# A nanobody against macrophage migration inhibitory factor

The target, macrophage migration inhibitory factor from Neoheterodontei: MMPRFAIVMRTNIEKLDDKTTFLKNTSQYLSKRLETEEKSLSLELQTGVCIMRGGSMDKAFNIDIHHNTDSVDKVTKVQIAEDIATFINKELNINIDKTLVLFFDTRKCS

The starting nanobody: QVQLQESGGGLVQAGGSLRLSCAASGNTKYIYSMGWYRQAPGKEREFVAAISIIGRTYYADSVKGRFTISRDNAKNTVYLQMNSLKPEDTAVYYCASLLRRYWGQGTQVTVSS

Structure prediction before any mutation:
């Protein structure tokens, strides 16, 4: 069984010119980064969310990664988070330190 | 499908050096980060080092300052330069993708005192 990921993205950017293209690019990127298939990903994007980080209303991006795999661990979380922050910087021009990546193991919610 | 192939293992005296290589082949566009794990007899496999496609490096505390990971993206190959080797570094060294979906076969490193 391929690992499954449910991913919720939120940003205080009000309008993205092409949300569909962003989602397609992100799905392809994440399937490779997370070593799974696109059919095992669920992506949700919320724009225009009020976000303050460190007392700042600057452009920000939050991404919650819900997963069911032991391969997401102390070591790999750091690597995944830094790679995702770099990807978001490239796609949306959001500073790397303004991207927050959180991991939730759905198997531990029982 | 991706294949990972280690090379460079062997027998070396304490204080010596070895350089391991891991070549990726197949559908390598799916290999963004690669790293090294090792397993000594009777112990669990442990993380050693990793490098991202953009060159960020990560090290276990036990090897910091002695081991250096690097990559050649044109050759889809990562290298582990192991200096100041100790008998405690004796293990089978495995190359792996970021989430460990893909593994190499392992290469033996033996450090004699």
């Amino acid at each position: 069984m391929m690992p499954r990921f449910a991913i919720v993205m939120r940003t205080n950017i009000e309008k993205l010119d092409d949300k569909t293209t962003f989602l397609k690019n992100t799905s392809q990127y994440l399937s490779k980064r997370l070593e799974t298939e696109e059919k095992s990903l669920s992506l949700e994007l919320q724009t225009g969310v009020c976000i303050m980080r460190g007392g700042s209303m600057d452009k920000a991006f939050n991404i919650d990664i819900h997963h069911n795999t032991d391969s997401v661990d102390k070591v790999t979380k750091v690597q995944i988070a830094e790679d995702i922050a770099t990807f978001i910087n490239k796609e949306l021009n959001i500073n790397i330190d303004k991207t927050l990546v959180l991991f939730f193991d759905t198997r531990k919610c029982s | 499908q991706v294949q990972l192939q280690e090379s460079g293992g062997g027998l070396v005296q304490a204080g010596g050096s070895l350089r391991l290589s891991c070549a990726a082949s197949g559908n390598t566009k799916y290999i963004y980060s690669m790293g090294w794990y090792r397993q000594a007899p009777g112990k669990e496999r442990e993380f050693v080092a990793a490098i991202s496609i953009i060159g960020r490096t990560y090290y276990a505390d036990s090897v910091k300052g002695r081991f250096t990971i690097s990559r050649d993206n044109a050759k889809n190959t990562v290298y582990l330069q192991m200096n100041s080797l100790k008998p405690e570094d004796t293990a089978v060294y495995y190359c792996a993708s970021l989430l460990r979906r893909y593994w190499g076969q392992g290469t033996q490193v033996t450090v004699s005192s």

The site had two main parts: a helix and loop from target Tyr29 to Glu35, and a largely acidic stretch from target Asp70 into the following helix. The binder's CDR1 faced the first, CDR2 faced the second, and CDR3 bridged them.

Every structure and outcome here was computed from models of the complex, and none was measured. Numbering runs sequentially along each chain, without an antibody scheme. Each design mutated the incumbent, the best binder so far, and its mutations were dropped unless it took over that role.

## The acidic helix and the neighbouring loops

The first design changed tyrosine 58 to glutamine and arginine 101 to lysine, and was expected to be a weaker binder. Binder Gln58 hydrogen-bonded to target Gln79 but gave up tyrosine's packing and hydrogen bond with target Glu82. Binder Lys101 held target Glu35 but lost Met2. Either loss could have mattered.

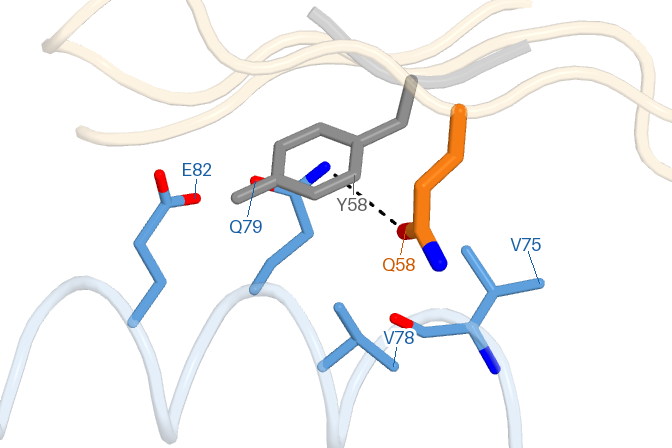
Tyrosine 58 to glutamine, with the old side chain gray, the new one orange, and target Val75, Val78, Gln79 and Glu82 blue. In every panel, a dashed line is a polar contact in that particular model; the text counts only contacts that most of the models share.

Mutating tyrosine 30 to aspartate and leucine 98 to lysine gave a far weaker predicted binder. The tyrosine had rested against target Lys32, and the leucine against target Thr76 and Gln79. Charges may have suited these positions poorly, but no reliable complex emerged to show it.

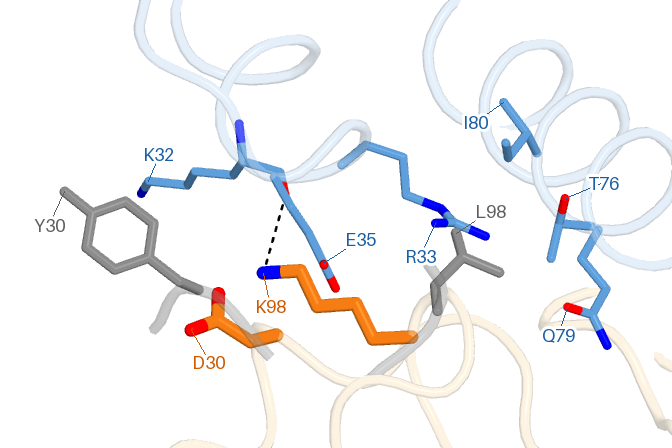
Leucine 98 to lysine and tyrosine 30 to aspartate, with target Lys32, Thr76 and Gln79.

Next came tyrosine 30 to lysine, serine 33 to glycine and arginine 56 to asparagine. This design was expected to bind more strongly and became the incumbent. Binder positions 30 and 33 let go of target Lys32 and Arg33. Binder Asn56 exchanged arginine's salt bridge with target Glu82 for hydrogen bonds to Asp83 and Thr86.

Nearby, binder Ser52 gained a hydrogen bond to target Asp83, and binder Ile54 settled against target Asp83 and Thr86. The shorter residue at 56 perhaps let CDR2 approach the helix, although no mutation could be credited alone.

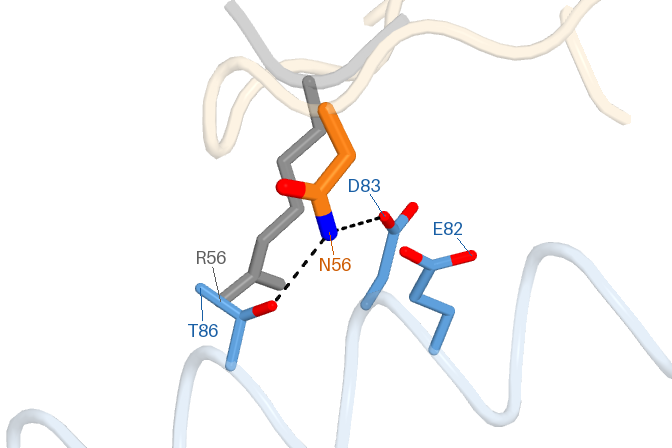
Arginine 56 to asparagine, with the old binder laid onto the new pose beside target Glu82, Asp83 and Thr86.

Weaker binding was predicted for serine 52 to glycine with tyrosine 58 to histidine. Lacking a hydroxyl, binder Gly52 lost the hydrogen bond to target Asp83. Binder His58 bonded to target Glu82 and Asp83 but no longer to the Gln79 backbone, apparently a poor exchange overall.

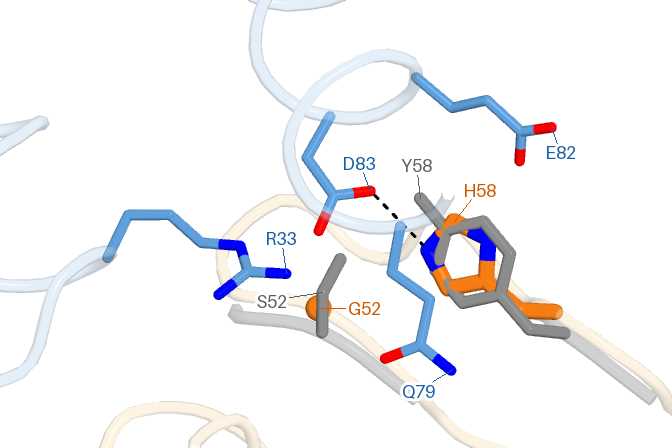
Tyrosine 58 to histidine and serine 52 to glycine, with target Gln79, Glu82 and Asp83.

Changing tyrosine 58 to serine and leucine 99 to isoleucine was expected to weaken binding greatly. The model could not place this binder with confidence. Serine removed the ring lying against target Gln79 and Glu82, while isoleucine, branching nearer the backbone, may have fitted poorly among target Leu34, Glu35 and Thr76.

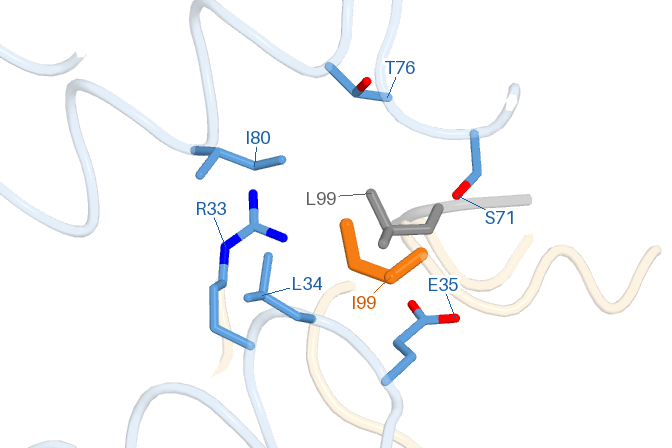
Leucine 99 to isoleucine, overlaid on the earlier pose with target Leu34, Glu35 and Thr76.

## Around target Tyr29 and Glu35

The design with tyrosine 32 to tryptophan and isoleucine 54 to valine was a weaker predicted binder. Binder Trp32 spread from target Lys32 onto Tyr29 and Arg33. The smaller binder Val54 kept target Asp83 and Thr86 but lost Tyr29 and Phe87, which may have outweighed the added aromatic contact.

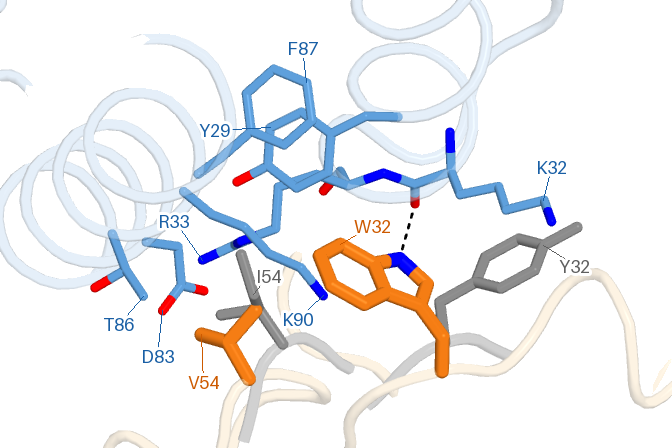
Isoleucine 54 to valine and tyrosine 32 to tryptophan, with target Tyr29, Lys32, Asp83 and Phe87.

With tyrosine 58 to histidine and serine 97 to alanine, expected binding fell sharply. No dependable pose remained. Histidine had allowed one earlier, so suspicion fell on removing the hydroxyl that bonded binder Ser97 to target Glu35, though alanine was never tested alone.

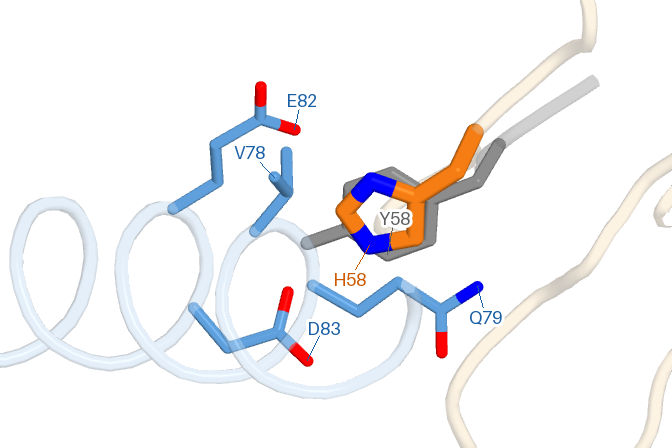
Tyrosine 58 to histidine, with target Val78, Gln79, Glu82 and Asp83.

Combining alanine 50 to glutamine, leucine 99 to arginine and arginine 100 to asparagine produced a much weaker predicted binder. Its placement was uncertain. Plausible costs included crowding near target Gln79, a charge beside nonpolar target Leu34, and removal of binder Arg100's salt bridge to target Asp73.

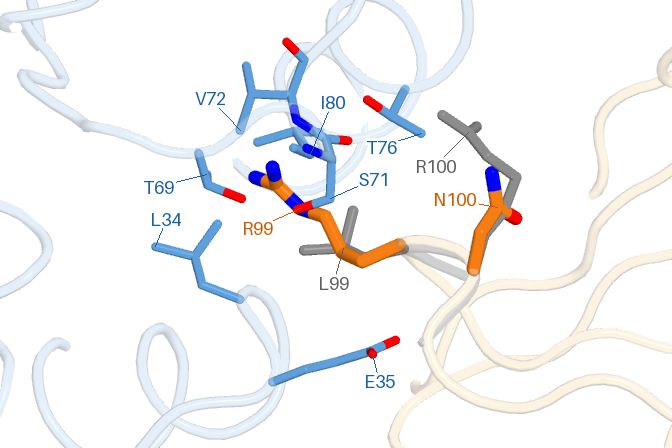
Leucine 99 to arginine and arginine 100 to asparagine, overlaid on the earlier pose with target Leu34, Ser71 and Thr76.

Another design paired tyrosine 32 to tryptophan with isoleucine 54 to glutamate. It was expected to be a stronger binder and took over as incumbent. Binder Trp32 lay against target Tyr29 and Lys32, while binder Glu54 hydrogen-bonded to target Tyr29 and kept contact with Asp83 and Thr86.

Only position 54 separated this from the tryptophan and valine design, so glutamate was favored over valine. Its hydrogen bond probably helped offset the nearby negative charge of target Asp83. Tryptophan's own contribution remained unknown.

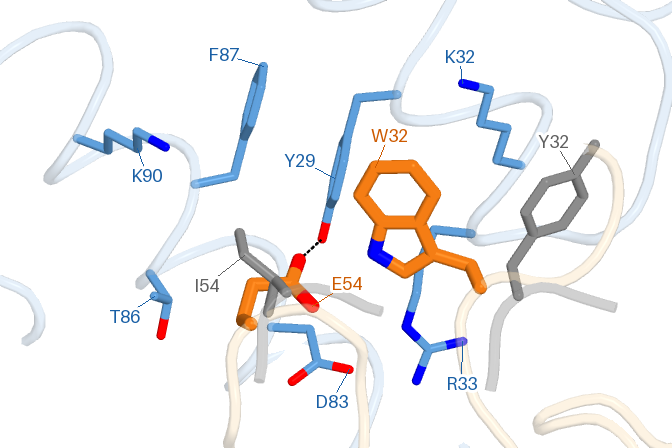
Isoleucine 54 to glutamate and tyrosine 32 to tryptophan, with target Tyr29, Lys32, Asp83 and Thr86.

Serine 97 to threonine with leucine 99 to glycine was expected to give a far weaker binder. Both positions kept their hydrogen bonds to target Glu35, but glycine lost all packing against target Leu34, Glu35, Thr76 and Ile80, plus a backbone bond to Ser71. That emptied pocket seemed the likelier cause.

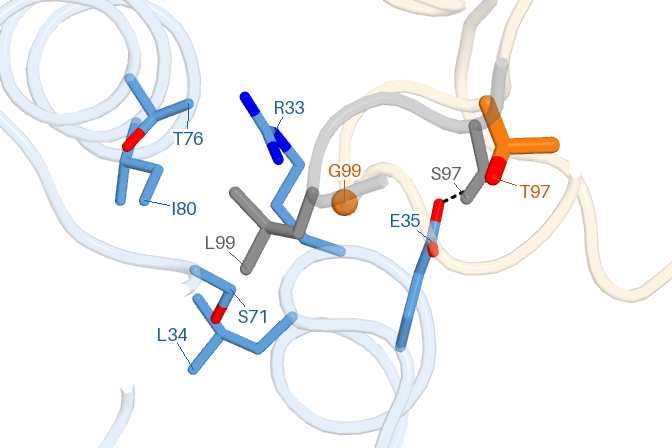
Leucine 99 to glycine and serine 97 to threonine, with target Leu34, Glu35, Thr76 and Ile80.

## The polar contacts at target Asp73 and Asp83

Predicted binding dropped steeply after asparagine 56 to histidine and arginine 100 to tyrosine. There was no trustworthy structure to inspect. Histidine may have been too bulky to reproduce the bonds to target Asp83 and Thr86, and neutral tyrosine could not form a salt bridge with target Asp73.

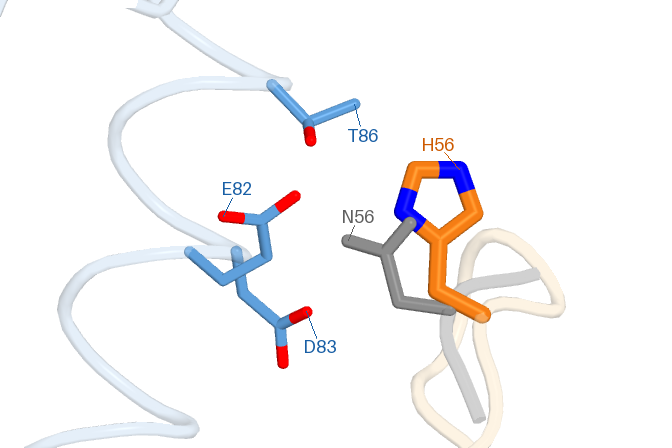
Asparagine 56 to histidine, overlaid on the earlier pose with target Glu82, Asp83 and Thr86.

Mutating glutamate 54 to histidine, asparagine 56 to lysine and leucine 98 to asparagine was also expected to weaken binding severely. The original side chains had supplied hydrogen bonds to target Tyr29, Asp83 and Thr86 and packing against target Arg33. With the pose unresolved, the cause stayed unclear.

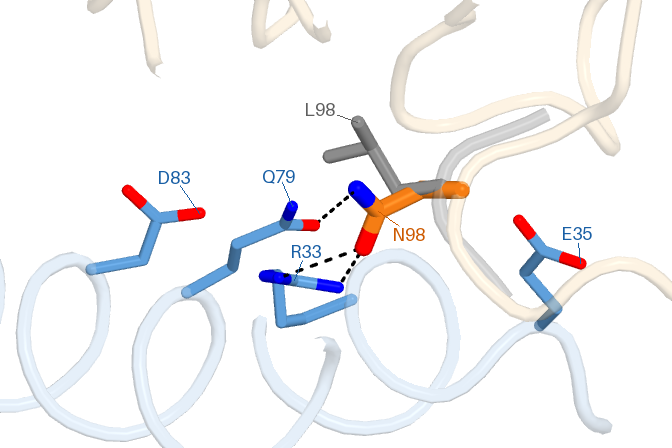
Leucine 98 to asparagine, with target Arg33, Glu35, Gln79 and Asp83.

Tyrosine 58 to arginine, arginine 100 to leucine and arginine 101 to tyrosine together made a much weaker predicted binder. It had no convincing pose, perhaps because it removed both the ring on target Gln79 and the positive charges near target Asp73 and Glu35.

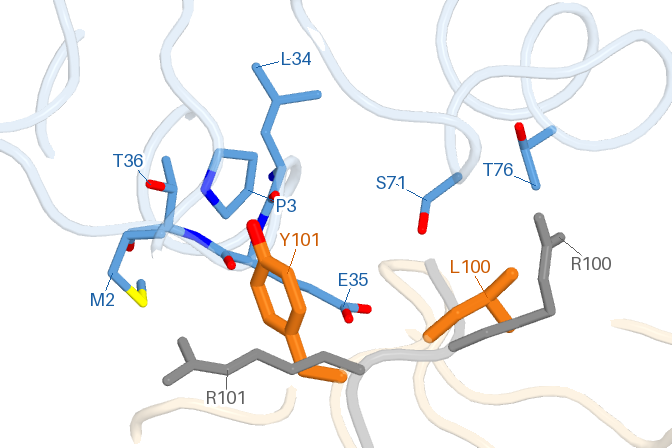
Arginine 101 to tyrosine and arginine 100 to leucine, overlaid on the earlier pose with target Met2, Glu35 and Ser71.

For glutamate 54 to aspartate, arginine 100 to tyrosine and arginine 101 to asparagine, the expectation was far weaker binding. The complex could not be modelled reliably. The shorter aspartate might not have reached target Tyr29, and the arginines that had met target Asp73 and Met2 were gone.

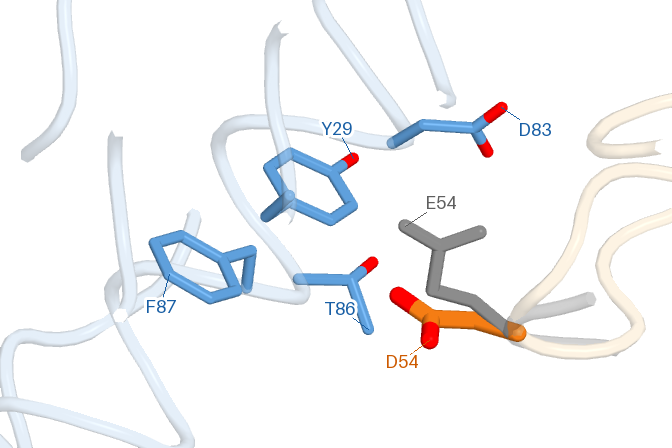
Glutamate 54 to aspartate, overlaid on the earlier pose with target Tyr29, Asp83 and Thr86.

A design carrying asparagine 56 to glycine, tyrosine 58 to glutamate and serine 97 to glycine was expected to bind much more weakly. Its position remained unsettled. The glycines removed two hydrogen-bonding side chains, and binder Glu58 would probably have been repelled by target Glu82 and Asp83.

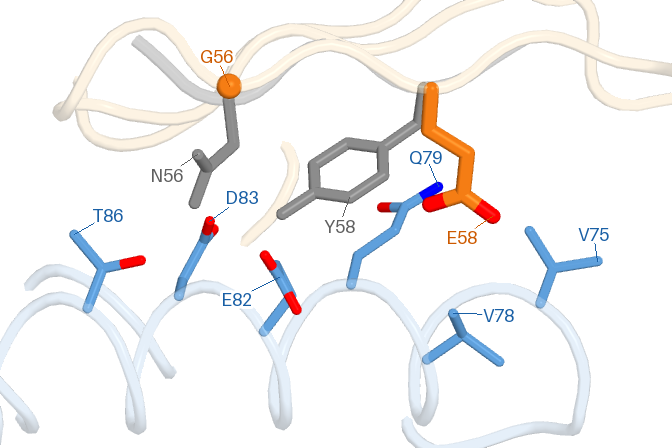
Tyrosine 58 to glutamate and asparagine 56 to glycine, overlaid on the earlier pose with target Gln79, Glu82, Asp83 and Thr86.

## The pocket between target Leu34 and Ile80

Changing glutamate 54 to isoleucine and leucine 99 to histidine greatly lowered predicted binding. Binder Ile54 lost contact with target Tyr29, as did binder Trp32. Binder His99 put a polar ring against target Leu34 and Ile80, losing target Thr76 and the backbone bond to Ser71. Both mutations may have contributed.

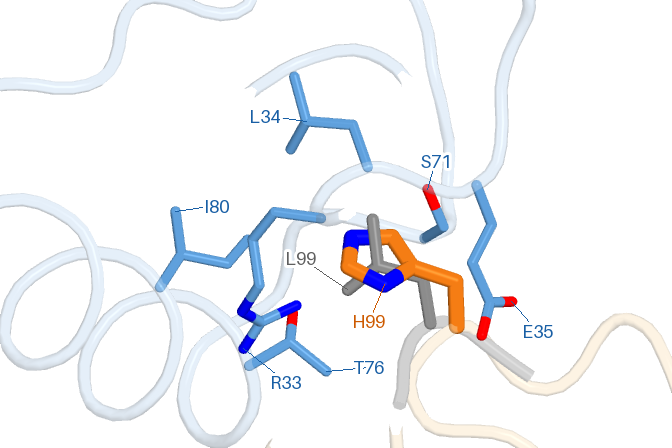
Leucine 99 to histidine, with target Leu34, Ser71, Thr76 and Ile80.

Leucine 99 to phenylalanine with arginine 100 to leucine was expected to yield a weaker binder. Binder Phe99 reached additional target residues, including Phe5, Thr69 and Val72. Binder Leu100 touched target Thr76 but lost the salt bridge to Asp73, and CDR2 lost hydrogen bonds from Ser52 and Glu54. The extra packing apparently did not repay those polar losses.

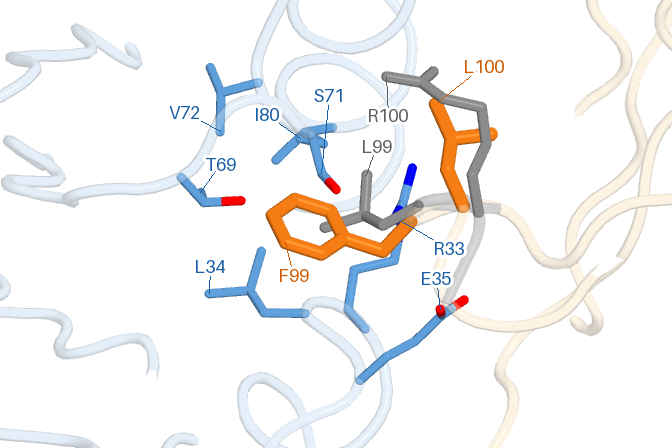
Leucine 99 to phenylalanine and arginine 100 to leucine, with target Leu34, Thr69, Val72 and Ile80.

## The whole interface

The best design was the ninth, expected to be a far stronger binder than the start. It carried tyrosine 30 to lysine, tyrosine 32 to tryptophan, serine 33 to glycine, isoleucine 54 to glutamate and arginine 56 to asparagine, and its interface was confidently modelled.

Its sequence: QVQLQESGGGLVQAGGSLRLSCAASGNTKKIWGMGWYRQAPGKEREFVAAISIEGNTYYADSVKGRFTISRDNAKNTVYLQMNSLKPEDTAVYYCASLLRRYWGQGTQVTVSS

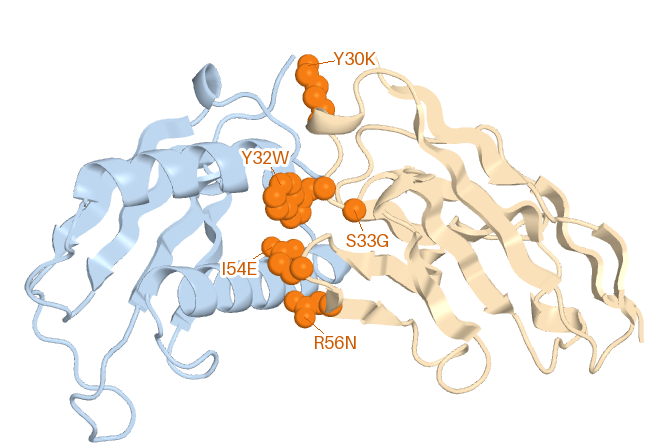
The final complex, with the target pale blue, the binder pale orange and side chains that differ from the start as orange spheres.

Because mutations came in groups, most preferences remained inferences. In binder CDR3, the predictions favored Leu99 in the pocket by target Leu34 and Ile80, a positive Arg100 opposite target Asp73, and the Ser97 hydroxyl joining the backbones of Leu98, Leu99 and Arg101 around target Glu35.

In binder CDR2, they favored hydrogen bonds to target Asp83 from the small polar Ser52 and Asn56 and the aromatic Tyr58. They also favored a glutamate at binder position 54 reaching target Tyr29, alongside an aromatic residue at binder position 32. They disfavored designs that emptied the pocket or made it polar, replaced binder Tyr58, or removed the charge of binder Arg100, even where new contacts appeared.